Binder recognition of a Paraburkholderia head-tail connector protein

The target, a head-tail connector protein from Paraburkholderia, had the sequence: MAELVDARLVSGYLRIDAGAEDAVVRMLVDSAVQHATDYLNRRVFANETDLAAAVKSGTAGEHPMIVNAAIRAAILKLTAELFANRENSALGVVSEIPFSVRNLLRPHRITAGL

The starting design, a 74-residue minibinder, had the sequence: SDEEELEAFKEFMKADDAYDKAVKSGDLKKIKKAAKKFWKAFKKFADVFGDDGVDDEDYAQFMRDVDEDAEKRQ

Predicted complex (target, then binder):
Amino acid sequence: MAELVDARLVSGYLRIDAGAEDAVVRMLVDSAVQHATDYLNRRVFANETDLAAAVKSGTAGEHPMIVNAAIRAAILKLTAELFANRENSALGVVSEIPFSVRNLLRPHRITAGL
Amino acid sequence: SDEEELEAFKEFMKADDAYDKAVKSGDLKKIKKAAKKFWKAFKKFADVFGDDGVDDEDYAQFMRDVDEDAEKRQ
């Protein structure tokens, strides 16, 4: 399946050398996607092809959607937040979803069953 | 271009940080001002990445949510 965001934008913003922490950044992107999709209460797909495949296999859930700018921006912001907190994780710091991120995601949130 | 995309992302991140700080300040006037600036930076970000799906109704809903959240903190 195609990725929802370009992790290289995060690496470029954080001035991480190519290859040095690519696996860590990708893992944090996956975590950010999980946080965003948990809030949205729906599956998010990069394109129509991936969504259609998930519908066919029965894994699309009740309210699948295609990623948009709001969700991409939210995921990128969350990835950067998680990376910053990764360096402070030994201090027990836990970050919550930023207010701006939540406001970007809220219009797309499915609240049925919540 | 990669450079244009990165610059749009940087601008978005600055506006996002300013909005979060404004919300934490509890100052309604600062919150609304920062929210409008944040939306402008977000719209530019969306335009650079070719996402034309952000419209006036999305902005209106965003500002209603901002106003509602800010009033609850008063």

The site on the target was mostly helical. Nonpolar surface came from L9, Y13, A69, A70, A73, L76, F99 and L104, among polar and charged residues such as D6, R72, K77, S100, R102, N103 and R106. The binder faced it with three helices and a loop. Every structure and outcome described here was computed rather than measured. Each trial mutated the template, meaning the best binder so far, and its mutations were carried forward only where stated.

1. The variant with Y to L at position 19 and V to I at position 23 was predicted to bind more strongly than the starting template. In the binder's first helix, L19 kept the tyrosine's packing on target F99 but lost target S100 and a hydrogen bond to target N103. Binder I23 met the same phenylalanine as the valine had. Aliphatic side chains may have fitted well around that ring. Both mutations entered the template.

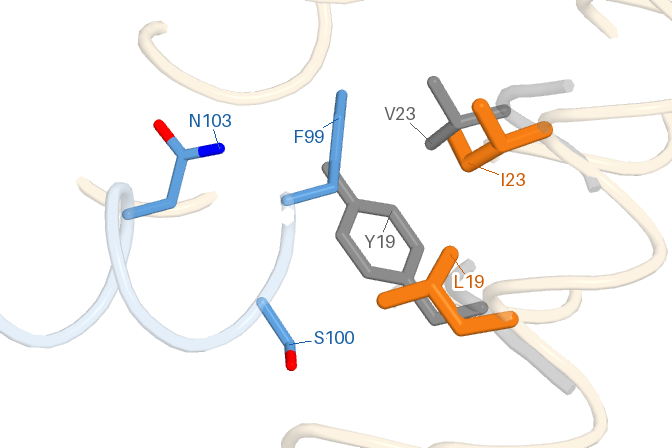
Y to L at position 19 and V to I at position 23 beside target F99, S100 and N103, with old side chains gray, new ones orange and target residues blue. Each close-up shows one of several predicted models, with close polar atoms joined by dashes; some don't hold up in repeat predictions, and the text doesn't count them.

2. With D to L at position 16 and D to S at position 65, the binder's modelled hold on the target was far weaker. Binder D16, in the first helix, had formed a salt bridge with target K77 and a hydrogen bond to target S100, whereas leucine could only rest against them. In the third helix, S65 exchanged a salt bridge with target R106 for hydrogen bonds to that arginine and target N103. Either lost charge could have been responsible.

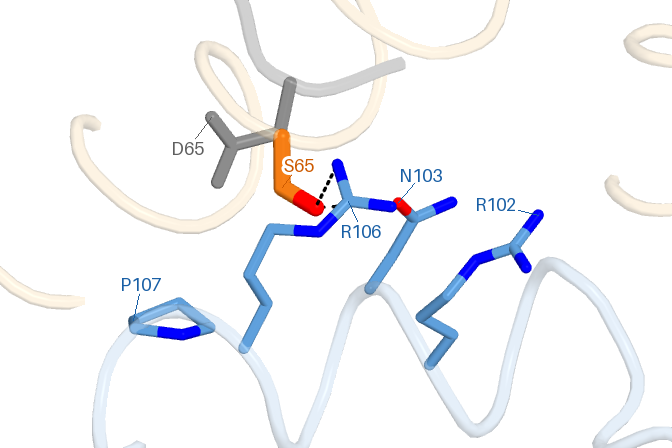
D to S at position 65 beside target R102, N103, R106 and P107.

3. E to L at position 5 and D to S at position 65 were together expected to raise affinity. Near the start of the binder, leucine packed against target L9, which the glutamate had only grazed. Binder S65 again gave up the salt bridge, hydrogen bonding to target N103 and, through backbone, to target R106. Since serine was acceptable here, the setback in trial 2 probably came from position 16. The template took both mutations.

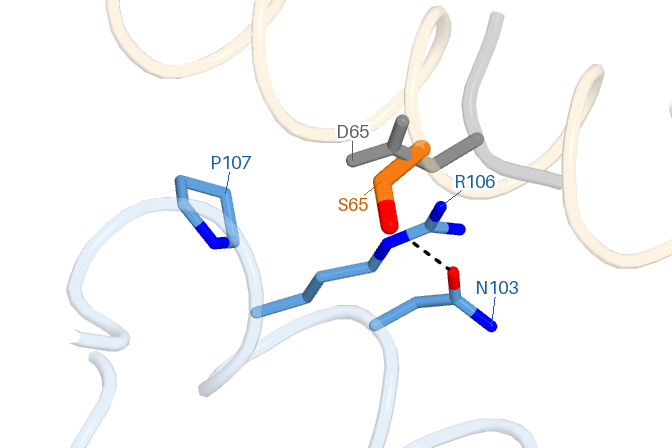
D to S at position 65 with target N103, R106 and P107.

4. F to E at position 9 and L to V at position 19 gave a worse predicted binder. Binder E9 stayed against target L9 and Y13 but no longer reached L76, while the shorter V19 retained target F99 without S100. Binder L6 and K10 also left target Y13. A carboxylate in such nonpolar surroundings was a plausible liability, although the valine may have contributed.

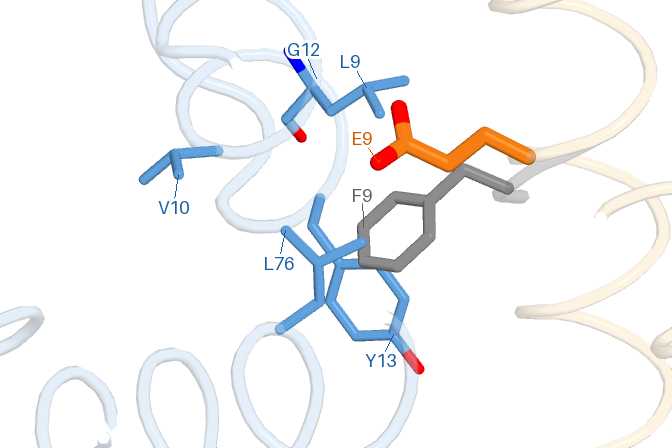
F to E at position 9 among target L9, Y13 and L76.

5. Given A to R at position 46 and R to I at position 73, the binder was judged likely to bind the target less well. In the second helix, R46 increased contact with target A69, while binder D51 lost its packing there. At the binder's far end, I73 removed a like-charge approach to target R102 but scarcely met target F99. These contacts did not clearly explain the decline.

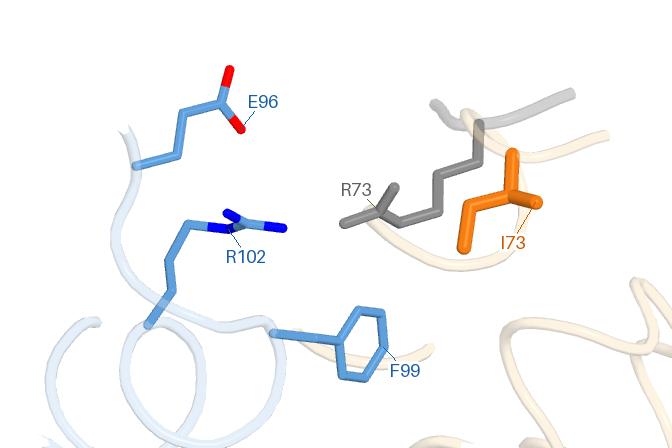
R to I at position 73 near target E96, F99 and R102.

6. Following L to M at position 6 and K to R at position 10, the modelled complex was about equally stable. The flexible methionine extended the first helix's contact from target Y13 to target L9 and G12, and arginine lay against that tyrosine as lysine had. Both mutations preserved the side chain's character, and the added contact brought no evident benefit. The template was unchanged.

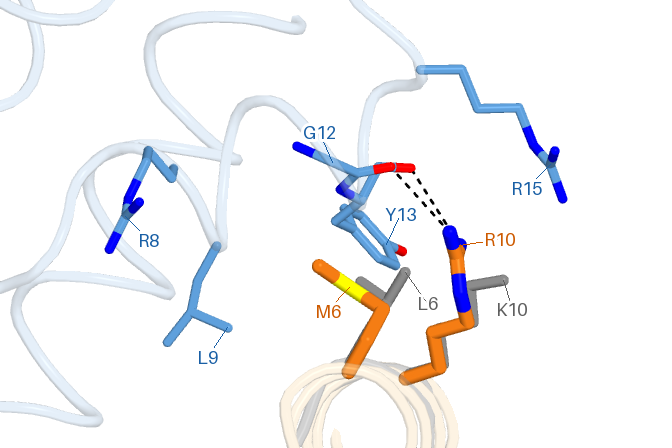
L to M at position 6 and K to R at position 10 near target L9, G12 and Y13.

7. The variant with F to V at position 45 and S to T at position 65 was predicted to bind much more weakly than the template. From the second helix, F45 had spanned target L9, A73 and L76, but valine made no lasting contact. Binder T65 kept a hydrogen bond to target N103 but lost the backbone bond to target R106. Uncovering the nonpolar patch probably cost affinity, and threonine's branching may have added to the loss.

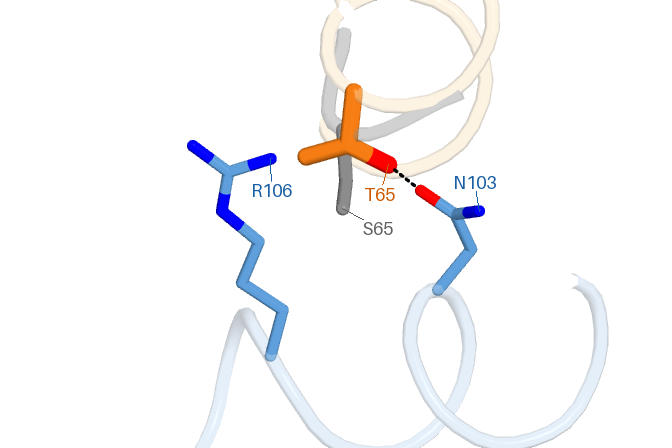
S to T at position 65 beside target N103 and R106.

8. With D to K at position 51 and V to R at position 66, the computed hold on the target was much weaker. The charge reversal in the binder's loop abolished a salt bridge with target R72 and packing on target A69. In the third helix, R66 lost the valine's contact with target F99 and its backbone hydrogen bond to target N103. Both mutations added positive charge, which presumably suited this arginine-bearing surface poorly.

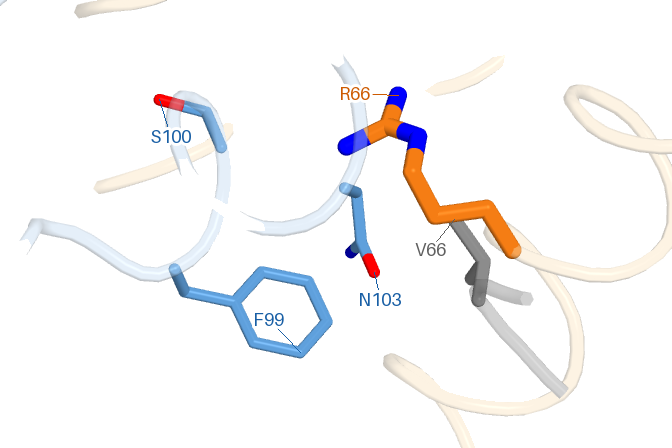
V to R at position 66 near target F99, S100 and N103.

9. D to L at position 16 and F to L at position 42 were expected to lower affinity sharply. Binder L16 again lacked the polar bonds to target K77 and S100, and new bonds to them from binder D17 and D20 evidently did not rescue the variant. In the second helix, F42 had covered target A69, A70, A73 and L104, of which leucine reached only A69. The small alanines probably left room that a broad ring filled better.

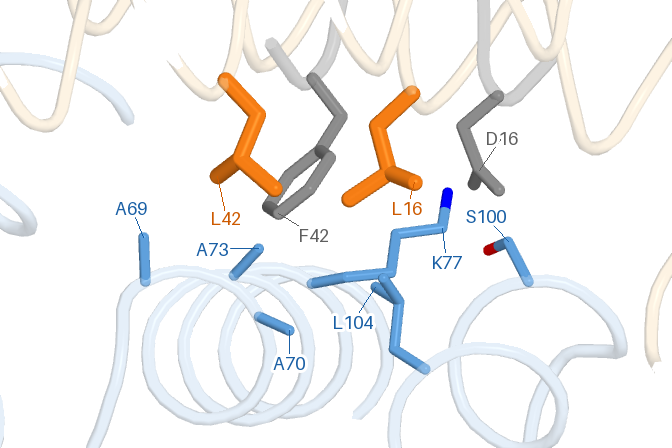
F to L at position 42 and D to L at position 16 with target A69, A70, A73, K77, S100 and L104.

10. F to Y at position 9 and S to G at position 65 made a far worse binder in the prediction. Binder Y9 gained a hydrogen bond to the backbone of target K77 but left target L9, and binder L6 and K10 slipped off target Y13. Glycine lost the serine's hydrogen bonds and hardly met target N103 or R106. The added hydroxyl may have shifted the first helix, while glycine could have loosened the third.

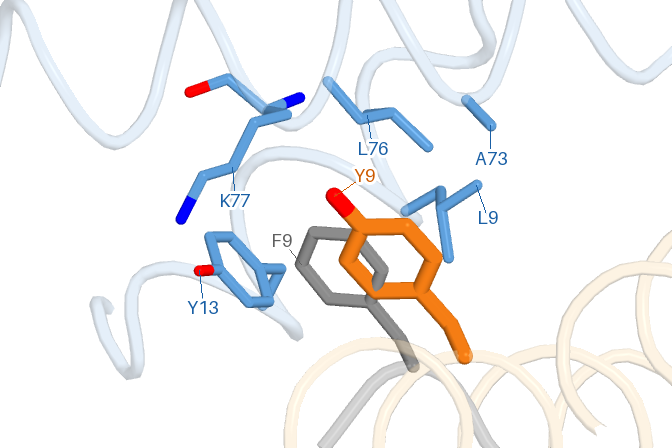
F to Y at position 9 among target L9, Y13, L76 and K77.

11. Given Q to K at position 61 and S to D at position 65, the binder was judged likely to bind far less well. In the third helix, K61 lost the glutamine's packing on target P107. Restoring binder D65 recovered the salt bridge with target R106 at the expense of the serine's hydrogen bonds and its contact with target N103. The ion pair apparently did not make up for these losses.

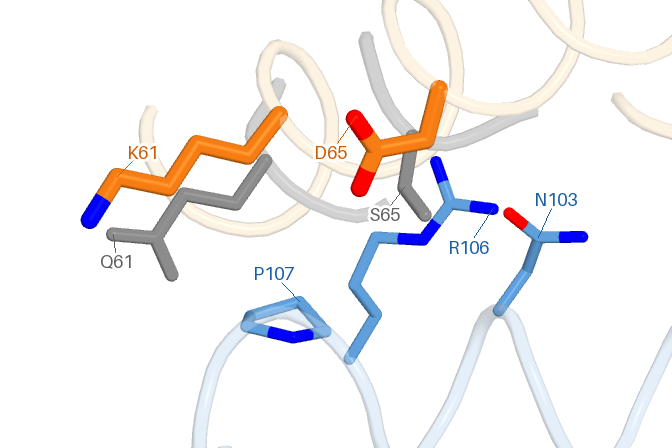
S to D at position 65 and Q to K at position 61 beside target N103, R106 and P107.

12. Following M to L at position 13 and A to Y at position 46, the modelled complex was much less stable. In the first helix, methionine had reached target Y13 and K77, but branched leucine met only Y13. Binder Y46 packed on target A69 and R72, while binder F42 lost target L104. As in trial 5, a bulky residue at position 46 may have disturbed its neighbours, though neither trial isolated it.

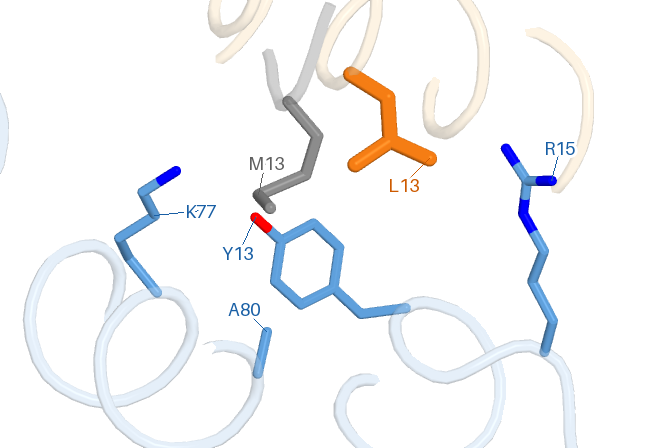
M to L at position 13 near target Y13, K77 and A80.

13. The variant with F to L at position 42 and V to Y at position 66 was predicted to bind far more weakly. Binder L42 touched target A69 and A70 but missed A73 and L104, repeating the shortfall of trial 9. Binder Y66 still lay against target F99 and N103 but lost the backbone hydrogen bond, as arginine had. That bond may have depended on a compact side chain.

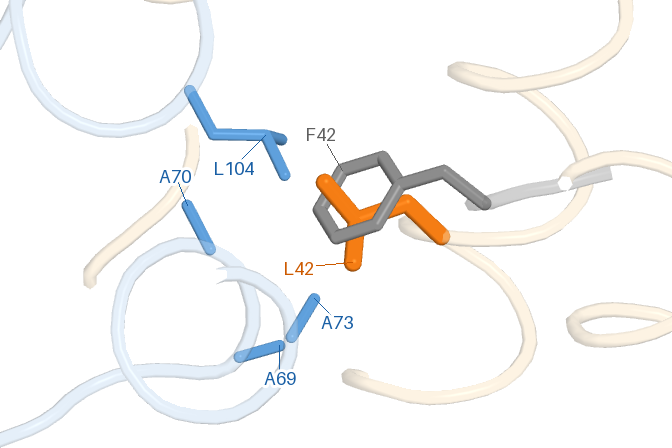
F to L at position 42 facing target A69, A70, A73 and L104.

14. With D to M at position 51 and S to T at position 65, the predicted hold on the target was far weaker. The binder could not be placed reliably, so its new contacts were unknown. Methionine could not have kept the loop's salt bridge with target R72, and threonine had already featured in a weaker variant, but either explanation remained tentative.

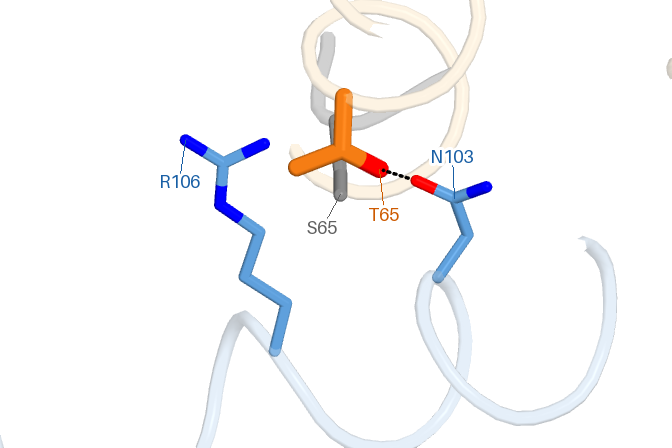
S to T at position 65 with target N103 and R106.

15. F to A at position 38 and D to P at position 52 were expected to reduce affinity greatly. Alanine removed the second helix's packing on target S100 and L104, and binder L19 and V66 lost target F99, suggesting that the ring had supported a wider cluster. Loop position 52 had no persistent target contact before or after, although proline could have altered the loop's shape.

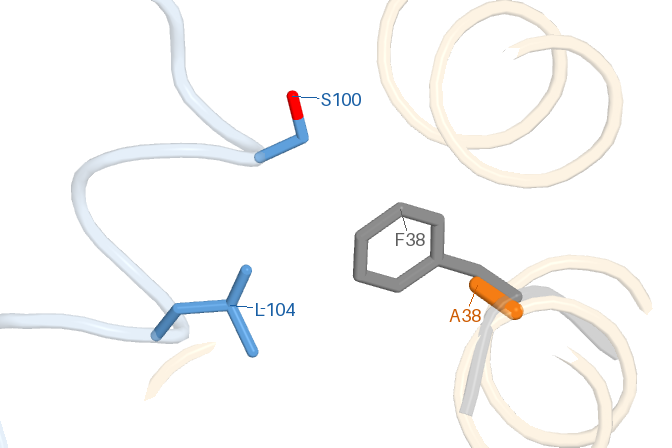
F to A at position 38 opposite target S100 and L104.

16. F to E at position 12 and F to W at position 49 yielded a much worse predicted binder. In the first helix, F12 had packed on target A73 and K77, whereas glutamate only brushed A73 and formed no salt bridge with the lysine. In the second helix, W49 lay on target R72 as phenylalanine had. Replacing nonpolar packing with a charge seemed the likelier cause.

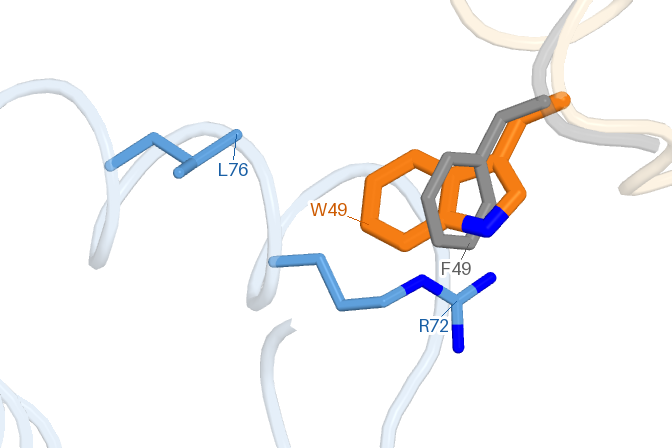
F to W at position 49 near target R72 and L76.

17. Given F to L at position 9 and F to Y at position 49, the binder was judged likely to bind the target better. Binder L9 kept target L9 and Y13 and gave up L76, as glutamate had in trial 4, but remained nonpolar. Binder Y49 kept target R72, added packing on target D6 and L9, and hydrogen bonded to the D6 backbone. Its hydroxyl offered a plausible reason for the gain, though the mutations were not separated. Both joined the template.

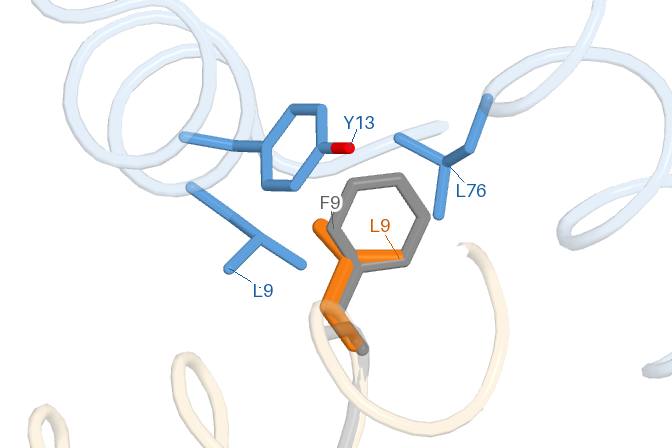
F to L at position 9 beside target L9, Y13 and L76.

18. Following K to E at position 10 and D to L at position 16, the computed complex was far less stable. Binder E10 remained on target Y13 and gained a salt bridge with target R15. Binder L16 once more forfeited the polar bonds to target K77 and S100, and binder L19 and F38 lost contacts nearby. Every variant with L16 had fared much worse, whatever its partner mutation, which implicated the missing aspartate.

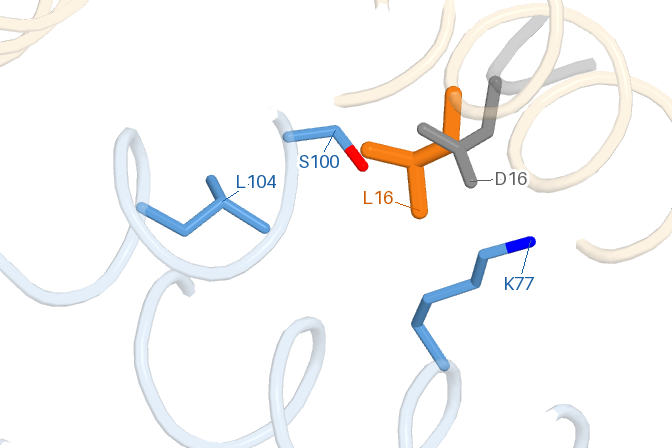
D to L at position 16 with target K77, S100 and L104.

The best design overall came from trial 17 and differed from the start by L5, L9, L19, I23, Y49 and S65. It was predicted to bind far better than the starting design, with a confidently modelled interface.

Its sequence was: SDEELLEALKEFMKADDALDKAIKSGDLKKIKKAAKKFWKAFKKFADVYGDDGVDDEDYAQFMRSVDEDAEKRQ

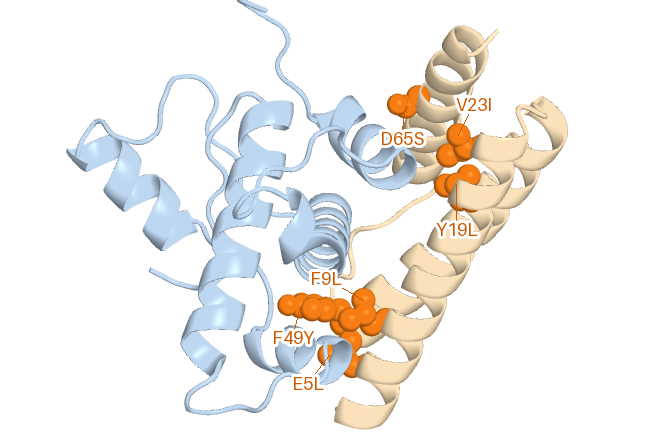
The final complex, with the target pale blue, the binder pale orange and the side chains that differ from the start as orange spheres.

Although mutations were always tested in pairs, the predictions favored a consistent pattern of nonpolar packing. Binder F12, F38, F42 and F45 covered the target's alanines and leucines with broad rings. Leucines at binder positions 5 and 9 suited target L9, and binder M13 reached from target Y13 to K77. Aliphatic side chains at binder positions 19, 23 and 66 surrounded target F99.

The favored polar groups each had a specific partner. Binder D16 engaged target K77 and S100, binder D51 paired with target R72, and binder Y49 reached the backbone of target D6. Binder S65 hydrogen bonded to target N103 and R106, while binder E68 and D69 supplied negative charge to that arginine.

The predictions argued against removing the acids at binder positions 16 and 51, shrinking the rings at 38, 42 and 45, placing charge at 9 or 12, and adding bulk at 46 or 66. They also disfavored variants with lysine at 61, or with threonine, glycine or aspartate in place of S65. An extra contact or salt bridge was no guarantee of better predicted binding, particularly when established contacts were lost along with it.